Antibody Fv variants against a Pseudomonas DNA breaking-rejoining protein

The target was a DNA breaking-rejoining protein from Pseudomonas, or possibly one domain of it: MKTWIAAVMVAMISLCAHAADTPAPRVEPIAFKAGVDSVVIKQSIKGNQTAEYTFNARAGQVLTVDFKPSKTSAYFNINAKGADSALFNGSIMGNHFLGPLPADGEYTVQVYLMRNAARRAEVASYALSVSLAQGDAAGAKTKR

The starting Fv, with its heavy chain (HC) and light chain (LC) each numbered sequentially, was: VH: QVQLQESGPGLVKPSQTLSLTCSFSGFSLSGAGEAVGWIRQPSGKGLEWLAYIFGVDIITYNPSLKSRLTISKDTSKNQVSLKITSVTAADTAVYFCARSYTLTILYWGQGTLVTVSS VL: DIQMTQSTSSLSASVGDRVTITCRASQRINKNLAWYQQKPGKAVKLLIYYSDKLQSGVPSRFSGSGSGTDYTLTISSLQQEDFATYFCQQQRNFPLTFGQGTKLEIK

Computed backbone of the complex, before any changes:
């Protein structure tokens, strides 16, 4: 489906467009090399495109995320697989996360543009640093 | 405006349980990176982290003290409490309540002195 | 456990001096380090987080730098109110640990 071509052609023809599909996220597993517990990712996003960086962790491991975007309209969230809401919402909380992870499982750092900037097809470049401590944090547990 | 106020017994006898309460205002303890906890400073000595409780109900303890520590929260009262069992003179210190975000302490209470003495 | 070492326990300086305080971690901490200021009778104050990020409301004469295991706090032009004890803290791993402190005194 050439949705973007149809959207452009609709601006010229009026009615040939379908509603633009939201692009599939760009999904990239984070590979921590042997003896290295951090990665720096330099990439860009445009419009409604999102980027998702995935990794596995154990409960109590300390995650660090530092985000340096070219535009103040770019943010990141942290999601745990299967959770109902984001673990961290960067549009509210800012460009730096440091804390223990609550459970074993897969996590995603998601980079995106705010809705208005996404609608304007803005481009943001960024440096994303992701670091995961290799050992479990002593004494960490979920209280219930 | 963020405020943290410690309250404690002042004096505790050896072998007893030390109980501390932190009453806070100006923020809510709700997110994964948000924590309230306790730091202590024995006289003339350095700072020692004791425990955090997070908005996502994770608890972290200093493992050297874990067997004697219990931290809890009461969100309806905006309070976090710490208990230290079986105290000795080594537990004499100023105890600080701390509000942490991303494991960085943004706000410290004024501290409360607890002396362990017969 | 990660040990934090501030090799200088006391440092004398005059108003207007440039002062550097150092902190070393026993292993790499990936800039997961904060600096705090402690004065008698006052609440402890955050100065710097993530090695080099200035906390809101902290004067611009304070700065932090470092990576790996070696970190510094710099005061570019010392003011009368800057005489205090300064602590570093690592946040890489639990248990969270502090340096022993560096007391900055009037020369």
């Amino acid at each position: 489906m050439k949705t973007w071509i149809a959207a452009v052609m609709v601006a010229m023809i009026s009615l040939c467009a379908h509603a633009a599909d939201t692009p599939a996220p760009r999904v990239e597993p984070i590979a921590f090399k042997a003896g290295v517990d951090s990665v720096v990712i330099k990439q860009s996003i445009k419009g409604n495109q999102t980027a998702e960086y995935t990794f596995n962790a154990r409960a109590g491991q300390v995650l660090t995320v530092d985000f340096k975007p070219s535009k103040t309209s770019a943010y990141f969230n942290i999601n745990a697989k299967g959770a109902d809401s984001a673990l961290f919402n960067g549009s509210i909380m800012g460009n730096h996360f440091l804390g223990p992870l609550p459970a074993d499982g897969e996590y995603t750092v998601q980079v995106y543009l705010m809705r208005n900037a996404a609608r304007r097809a803005e481009v943001a470049s960024y440096a994303l640093s992701v670091s995961l401590a290799q050992g479990d944090a002593a004494g960490a547990k979920t209280k219930r | 405006q963020v405020q943290l106020q410690e309250s404690g017994p002042g004096l505790v006898k050896p072998s007893q349980t030390l109980s501390l309460t932190c009453s806070f205002s100006g923020f809510s303890l709700s997110g994964a990176g948000e924590a309230v906890g306790w730091i202590r400073q024995p006289s003339g000595k350095g700072l020692e982290w004791l425990a955090y409780i997070f908005g996502v109900d994770i608890i972290t303890y200093n493992p050297s003290l874990k067997s004697r520590l219990t931290i809890s929260k009461d969100t309806s009262k905006n309070q976090v409490s710490l208990k230290i069992t079986s105290v000795t003179a080594a537990d004499t210190a100023v105890y600080f309540c701390a509000r942490s975000y991303t494991l960085t302490i943004l706000y410290w209470g004024q501290g409360t002195l607890v002396t362990v003495s017969s | 456990d990660i040990q934090m070492t501030q090799s200088t326990s006391s440092l004398s300086a005059s108003v207007g001096d440039r002062v550097t305080i150092t902190c070393r971690a026993s292993q790499r901490i990936n800039k997961n380090l904060a600096w705090y200021q402690q004065k008698p009778g006052k609440a402890v104050k955050l100065l710097i987080y993530y090695s080099d990020k200035l906390q809101s409301g902290v004067p611009s004469r304070f700065s932090g730098s470092g990576s790996g295991t070696d970190y510094t706090l710099t005061i570019s032009s010392l003011q009368q109110e800057d005489f205090a004890t300064y602590f570093c803290q690592q946040q890489r791993n639990f248990p969270l640990t502090f340096g022993q402190g560096t007391k900055l005194e009037i020369k």

All structures here were computed rather than measured, and every effect on binding is a prediction drawn from them.

The first candidate combined HC L103M/LC Y50F. HC L103 rested against target L98 and G99, and LC Y50 against target D66 and H96. The variant's predicted grip was about the same as before, so the starting design remained the incumbent. Both replacements kept their partners, as expected of conservative exchanges. The salt bridge from LC K53 to target D66 disappeared without evident net cost.

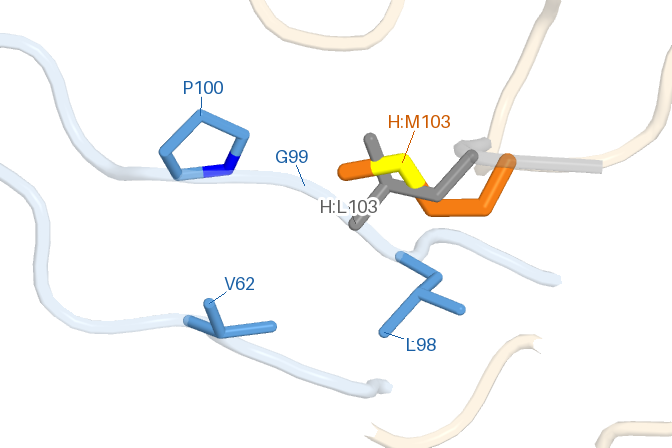
HC L103M is shown near target L98, G99 and P100, with the old side chain gray, the new one orange and target residues blue. Each close-up shows one of several predicted models, with close polar atoms joined by dashes; the text follows the consensus of the predictions, so the two can differ.

LC R92N replaced a CDR-L3 arginine that formed a salt bridge with target D37, hydrogen-bonded to S131 and lay against A133. The result was predicted to bind more tightly and became the incumbent. Asparagine only grazed target V62, S131 and A133. Elsewhere, LC N32 gained packing against target T64, while HC D57 and I59 lost backbone hydrogen bonds to target K143 and K141. These changes, mostly losses, did not explain the gain.

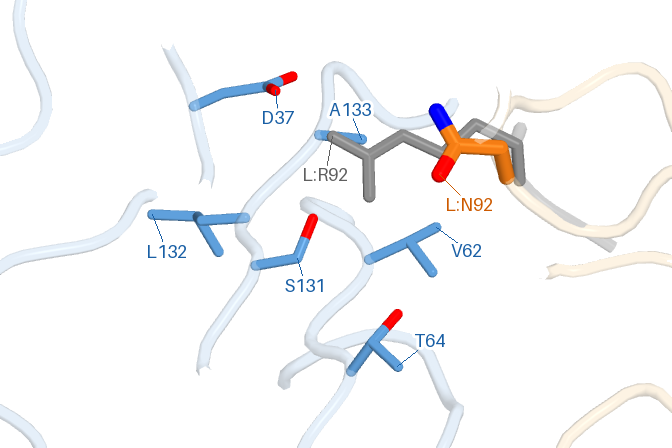
LC R92N is shown with target D37, S131 and A133.

HC Y61I changed a CDR-H2 tyrosine that only brushed target D136. The computed call was no difference, and the mutation was set aside. Isoleucine made no lasting contact, suggesting that this side chain contributed little in that pose.

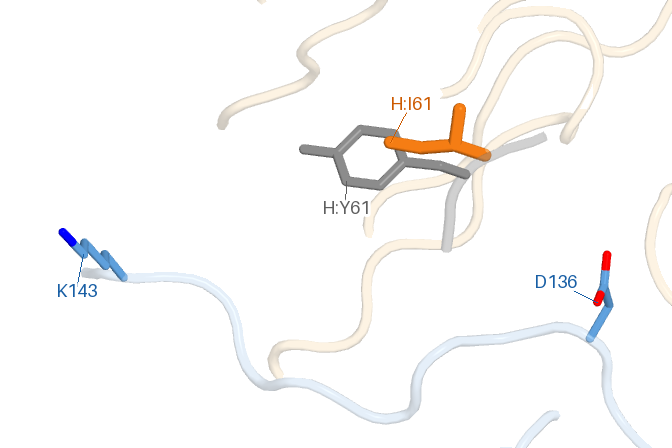
HC Y61I is shown with target D136 and K143.

HC I59P/T102A altered two loops: I59 in CDR-H2 touched target T142, and T102 in CDR-H3 touched target F97 and L98. The modelled grip was far looser, and the incumbent stayed. The Fv could no longer be placed reliably on the target, so no contacts could be read, and this candidate alone could not apportion the loss between the mutations.

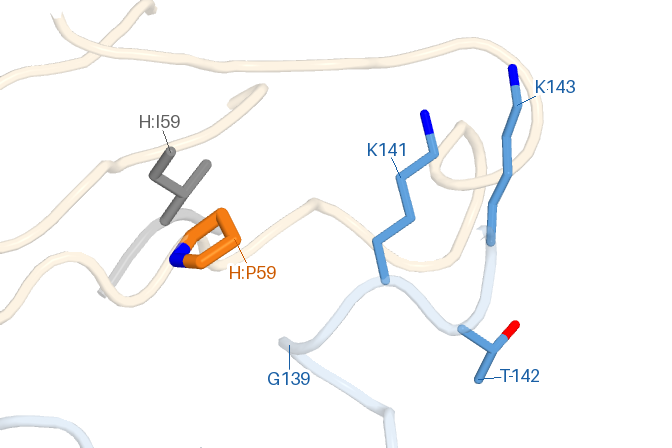
HC I59P is shown with target K141, T142 and K143.

LC N93W replaced a CDR-L3 asparagine that hydrogen-bonded to the backbone of target Q134. This candidate was predicted to bind more loosely than the incumbent and was dropped. Tryptophan lay against target V62, A133, Q134 and G135, but the pose moved, costing the packing of LC N32 on target T64 and the salt bridge from LC K53 to target D66. The bulky ring probably won its local contacts by displacing others.

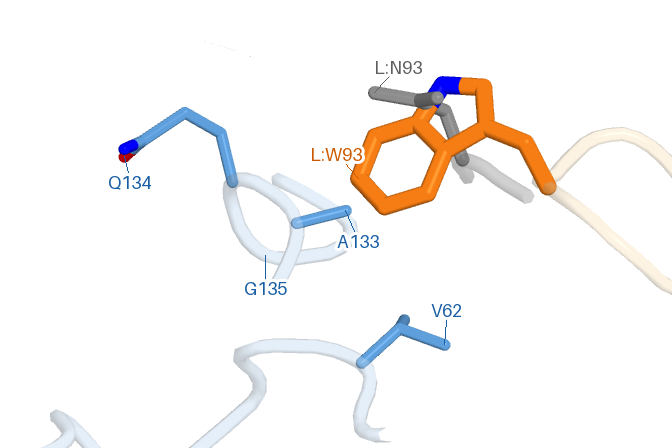
LC N93W is shown with target V62, A133, Q134 and G135.

LC N32Q lengthened a CDR-L1 residue that hydrogen-bonded to target T64 and nestled against T64 and L98. The predicted call was far worse, and asparagine was retained. No dependable bound arrangement emerged. Because glutamine carries the same amide one methylene farther out, the likely requirement was an exact reach as well as the ability to hydrogen-bond.

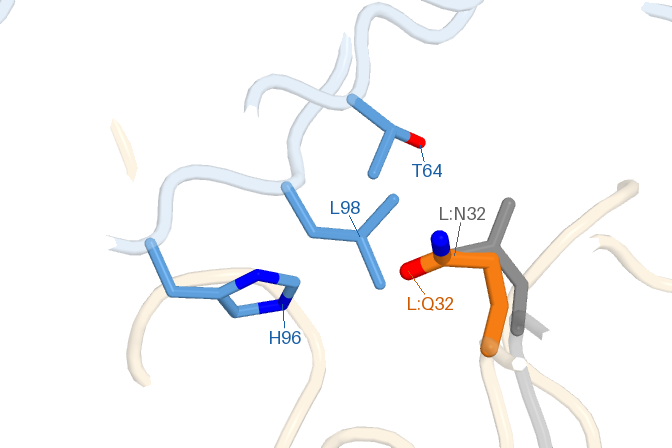
LC N32Q is shown with target T64, H96 and L98.

HC D57W/LC K53N removed two charges. HC D57 shared a backbone hydrogen bond with target T142, and LC K53 formed a salt bridge with target D66. The variant's computed grip was looser, so neither mutation was kept. Tryptophan merely skimmed target K141 through K143, and asparagine found no stable partner. Either lost polar interaction could have accounted for the decline.

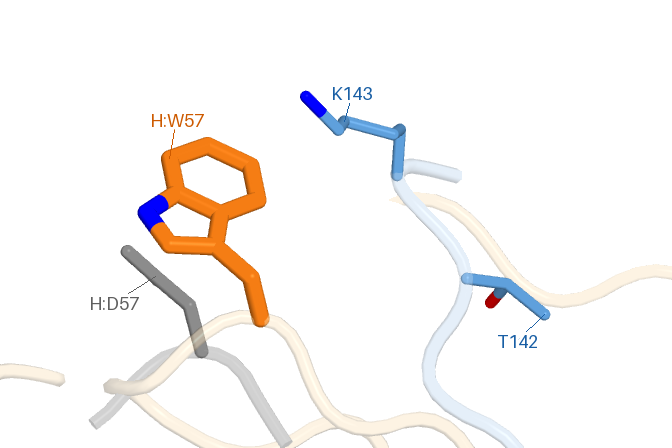
HC D57W is shown with target T142 and K143.

HC I59P was next evaluated alone, again replacing the isoleucine that lay against target T142. It gave a looser predicted binder than the incumbent and was discarded. Proline touched target K141 instead, and the pose shifted. Its ring restricts the backbone and eliminates the amide hydrogen, which may have suited this stretch of CDR-H2 poorly. The loss was smaller than with HC I59P/T102A, implying that T102A had added to that one.

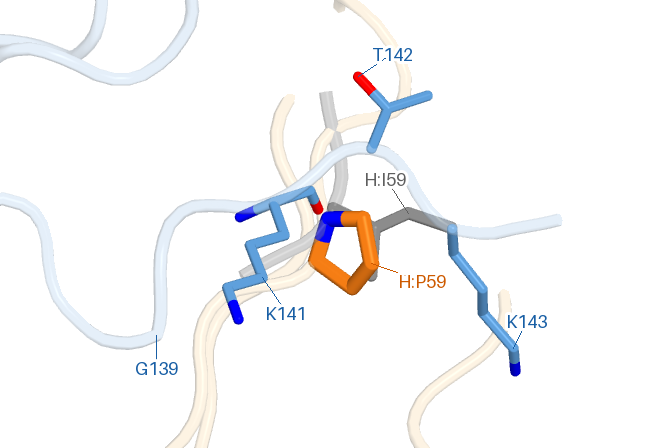
HC I59P is shown beside target G139, K141, T142 and K143.

HC Y101F/L103G changed two CDR-H3 residues: Y101 leaned on target M93, and L103 on target L98 and G99. The computed call was better, and both mutations joined LC R92N in the incumbent. Phenylalanine kept the contact with target M93, while glycine scarcely reached L98. The pose shifted, bringing HC A32 against target F97, and LC N32 exchanged its contacts with target T64 for hydrogen bonds to D66 and H96. LC K31 also ceased to sit near the like charge of target K68. Removing the leucine may have let the Fv settle differently, although neither mutation was tested alone.

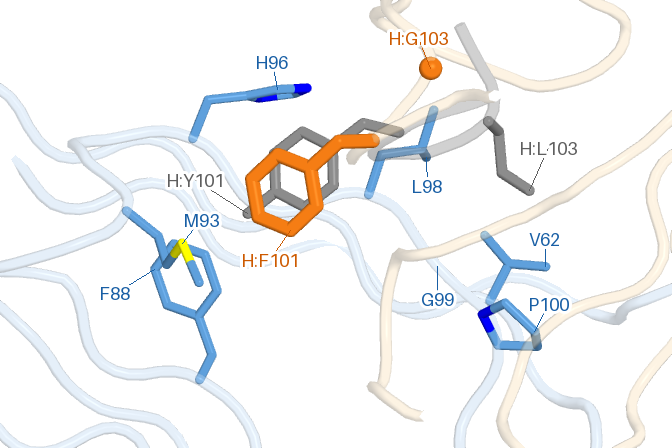
HC Y101F/L103G is shown with target F88, M93, H96, L98 and G99.

HC F101R put a charged side chain in place of the ring resting on target M93. The predicted grip was neither tighter nor looser, and phenylalanine stayed. Arginine also lay against M93, and LC Y50 gained contact with target H96. The long aliphatic stem of arginine plausibly supplied the nonpolar surface that the ring had offered.

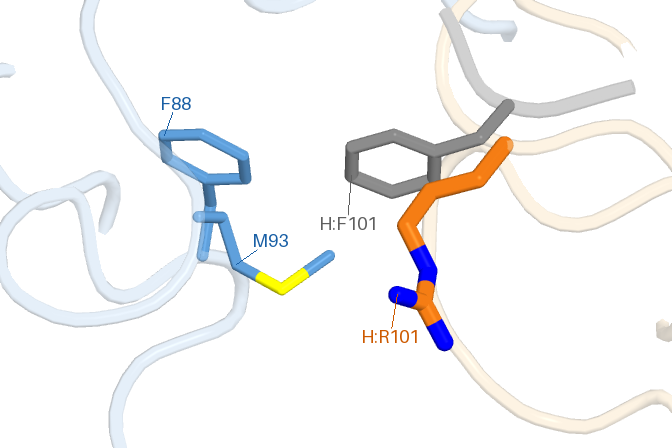
HC F101R is shown with target F88 and M93.

HC T102A trimmed a threonine that now hydrogen-bonded through its backbone to target H96 and pressed against F97. The resulting Fv was predicted to bind more loosely, leaving the incumbent unchanged. Alanine touched target F88 and F97 and paired its backbone with L98 instead, while HC A32 lost contact with target F97. The branched threonine side chain probably helped hold the loop in register along this strand.

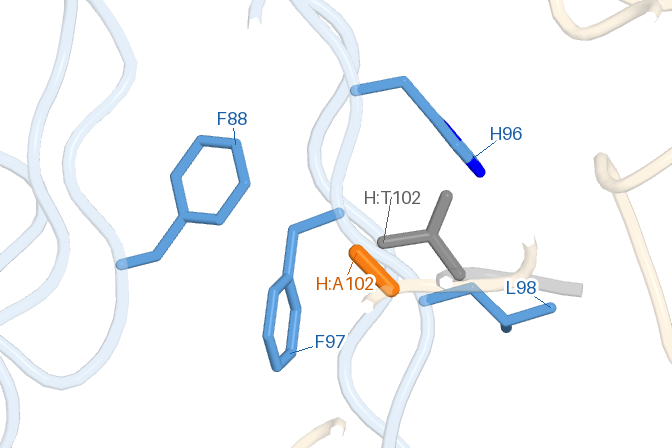
HC T102A is shown with target F88, H96, F97 and L98.

HC F54S removed a CDR-H2 ring that sat against target P100. The predicted call was worse, and the mutation was not carried forward. Serine still reached P100, but aromatic faces pack well on proline rings, and a small polar side chain probably covered much less of that surface.

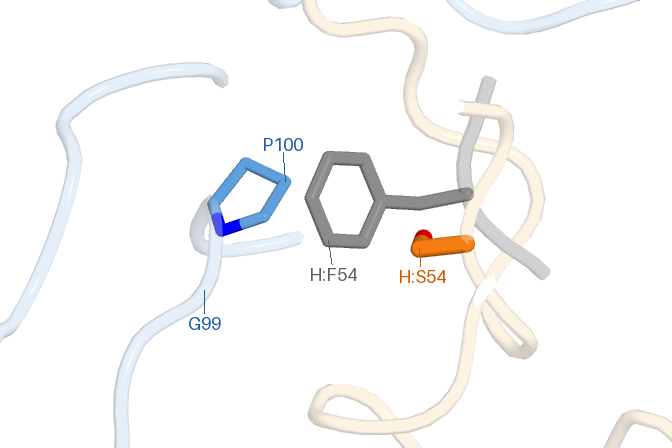
HC F54S is shown with target G99 and P100.

LC N92R restored the starting arginine where asparagine now only grazed target T64, D66 and L98. The variant's modelled grip was tighter, and it became the incumbent. Arginine formed a salt bridge with target D66, lay against T64 and hydrogen-bonded to it through the backbone. LC N30 gained a hydrogen bond to target D66, HC Y61 a backbone pairing with target G139, and LC Y50 a contact with target H96. Asparagine had been preferred when arginine faced target D37, so the reversal probably reflected the shifted pose, which offered arginine different partners.

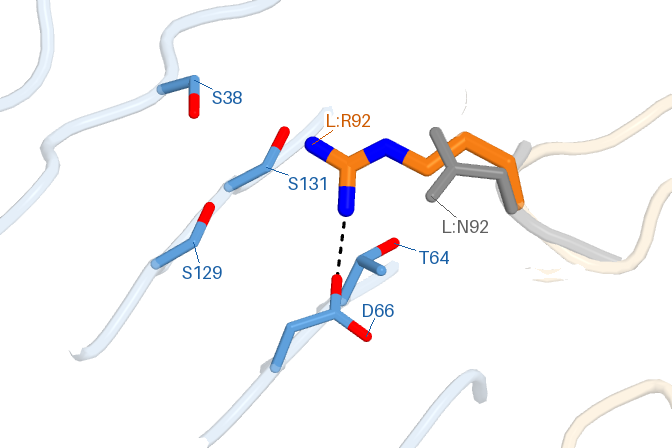
LC N92R is shown with target T64, D66, S129 and S131.

HC I59P/LC Q91D changed two residues that made backbone hydrogen bonds, HC I59 to target K141 and LC Q91 to target H96. The pair gave a looser predicted binder and was set aside. Aspartate preserved the bond to H96, whereas proline lost the bond to K141 and only brushed target A140. HC F54 gained contact with target G99. Proline was the likelier cause, given its earlier result alone, but a cost from the new charge could not be excluded.

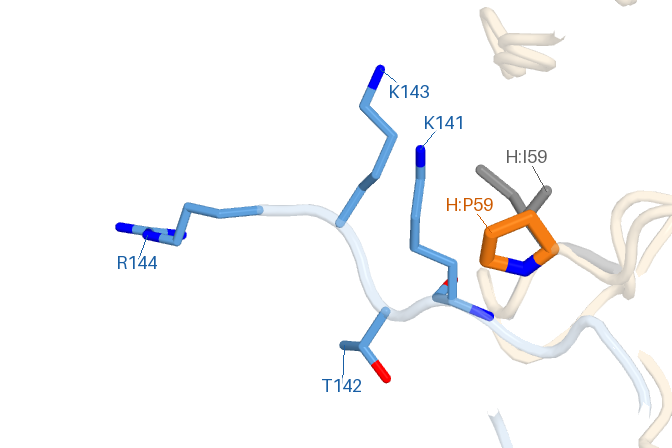
HC I59P is shown with target K141, T142, K143 and R144.

HC T102A was tried again with LC R92 present, the threonine still bonded to target H96 and resting on F97. The computed call was far worse, and the incumbent stood. Alanine kept the F97 contact but lost the hydrogen bond. HC A32 parted from target L87 and F97, LC N30 lost its bond to target D66, and LC R28 approached the like charge of target K68. New contacts from LC N30 to target K68 and LC Y50 to target N95 apparently did not compensate for a disturbance that spanned both chains.

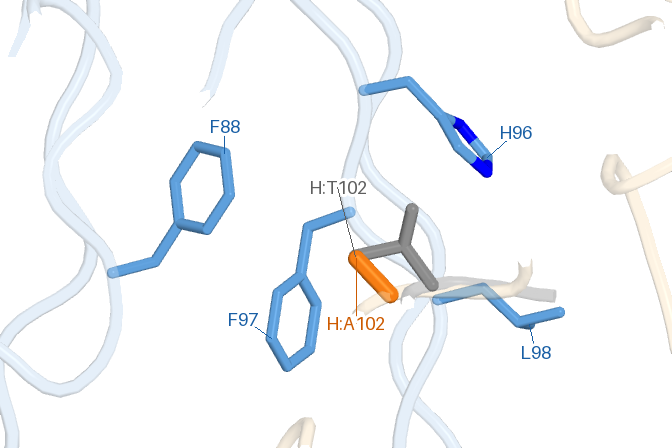
HC T102A is shown beside target F88, H96, F97 and L98.

The best design overall was the incumbent produced by LC N92R. It differed from the start only by HC Y101F/L103G and was predicted to bind far better. Its sequence was: VH: QVQLQESGPGLVKPSQTLSLTCSFSGFSLSGAGEAVGWIRQPSGKGLEWLAYIFGVDIITYNPSLKSRLTISKDTSKNQVSLKITSVTAADTAVYFCARSFTGTILYWGQGTLVTVSS VL: DIQMTQSTSSLSASVGDRVTITCRASQRINKNLAWYQQKPGKAVKLLIYYSDKLQSGVPSRFSGSGSGTDYTLTISSLQQEDFATYFCQQQRNFPLTFGQGTKLEIK

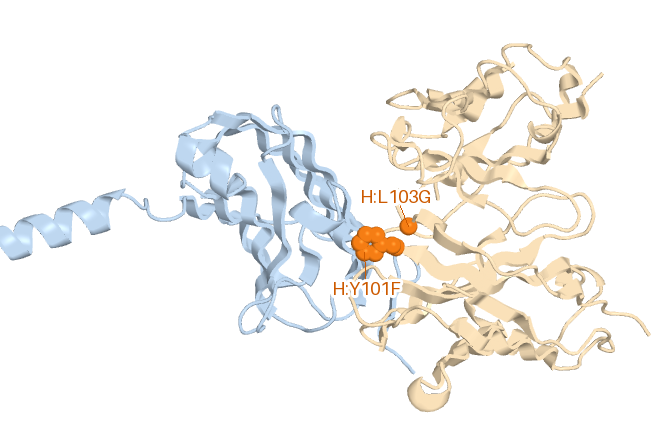
The whole final complex is shown with the target pale blue, the binder pale orange and the side chains that differ from the start as orange spheres.

The predictions favored a binder that followed the target strand from H96 to P100, with threonine at HC 102 against H96 and F97 and an aromatic ring at HC 54 against P100. Phenylalanine at HC 101 together with glycine at HC 103 suited this surface, although arginine at HC 101 served about equally against target M93. Around target T64, D66 and H96, the models favored polar partners: the short amide of LC N32, supported by LC N30, and arginine at LC 92 once the pose brought it to D66. Backbone hydrogen bonds from HC I59 and Y61 to target K141 and G139 extended the interface.

The predictions disfavored proline at HC 59, alanine at HC 102, serine at HC 54, a longer amide at LC 32, tryptophan at LC 93 and the pair HC D57W/LC K53N. They also favored judging each side chain within its pose, since added contacts did not always help and the preference at LC 92 reversed after CDR-H3 changed.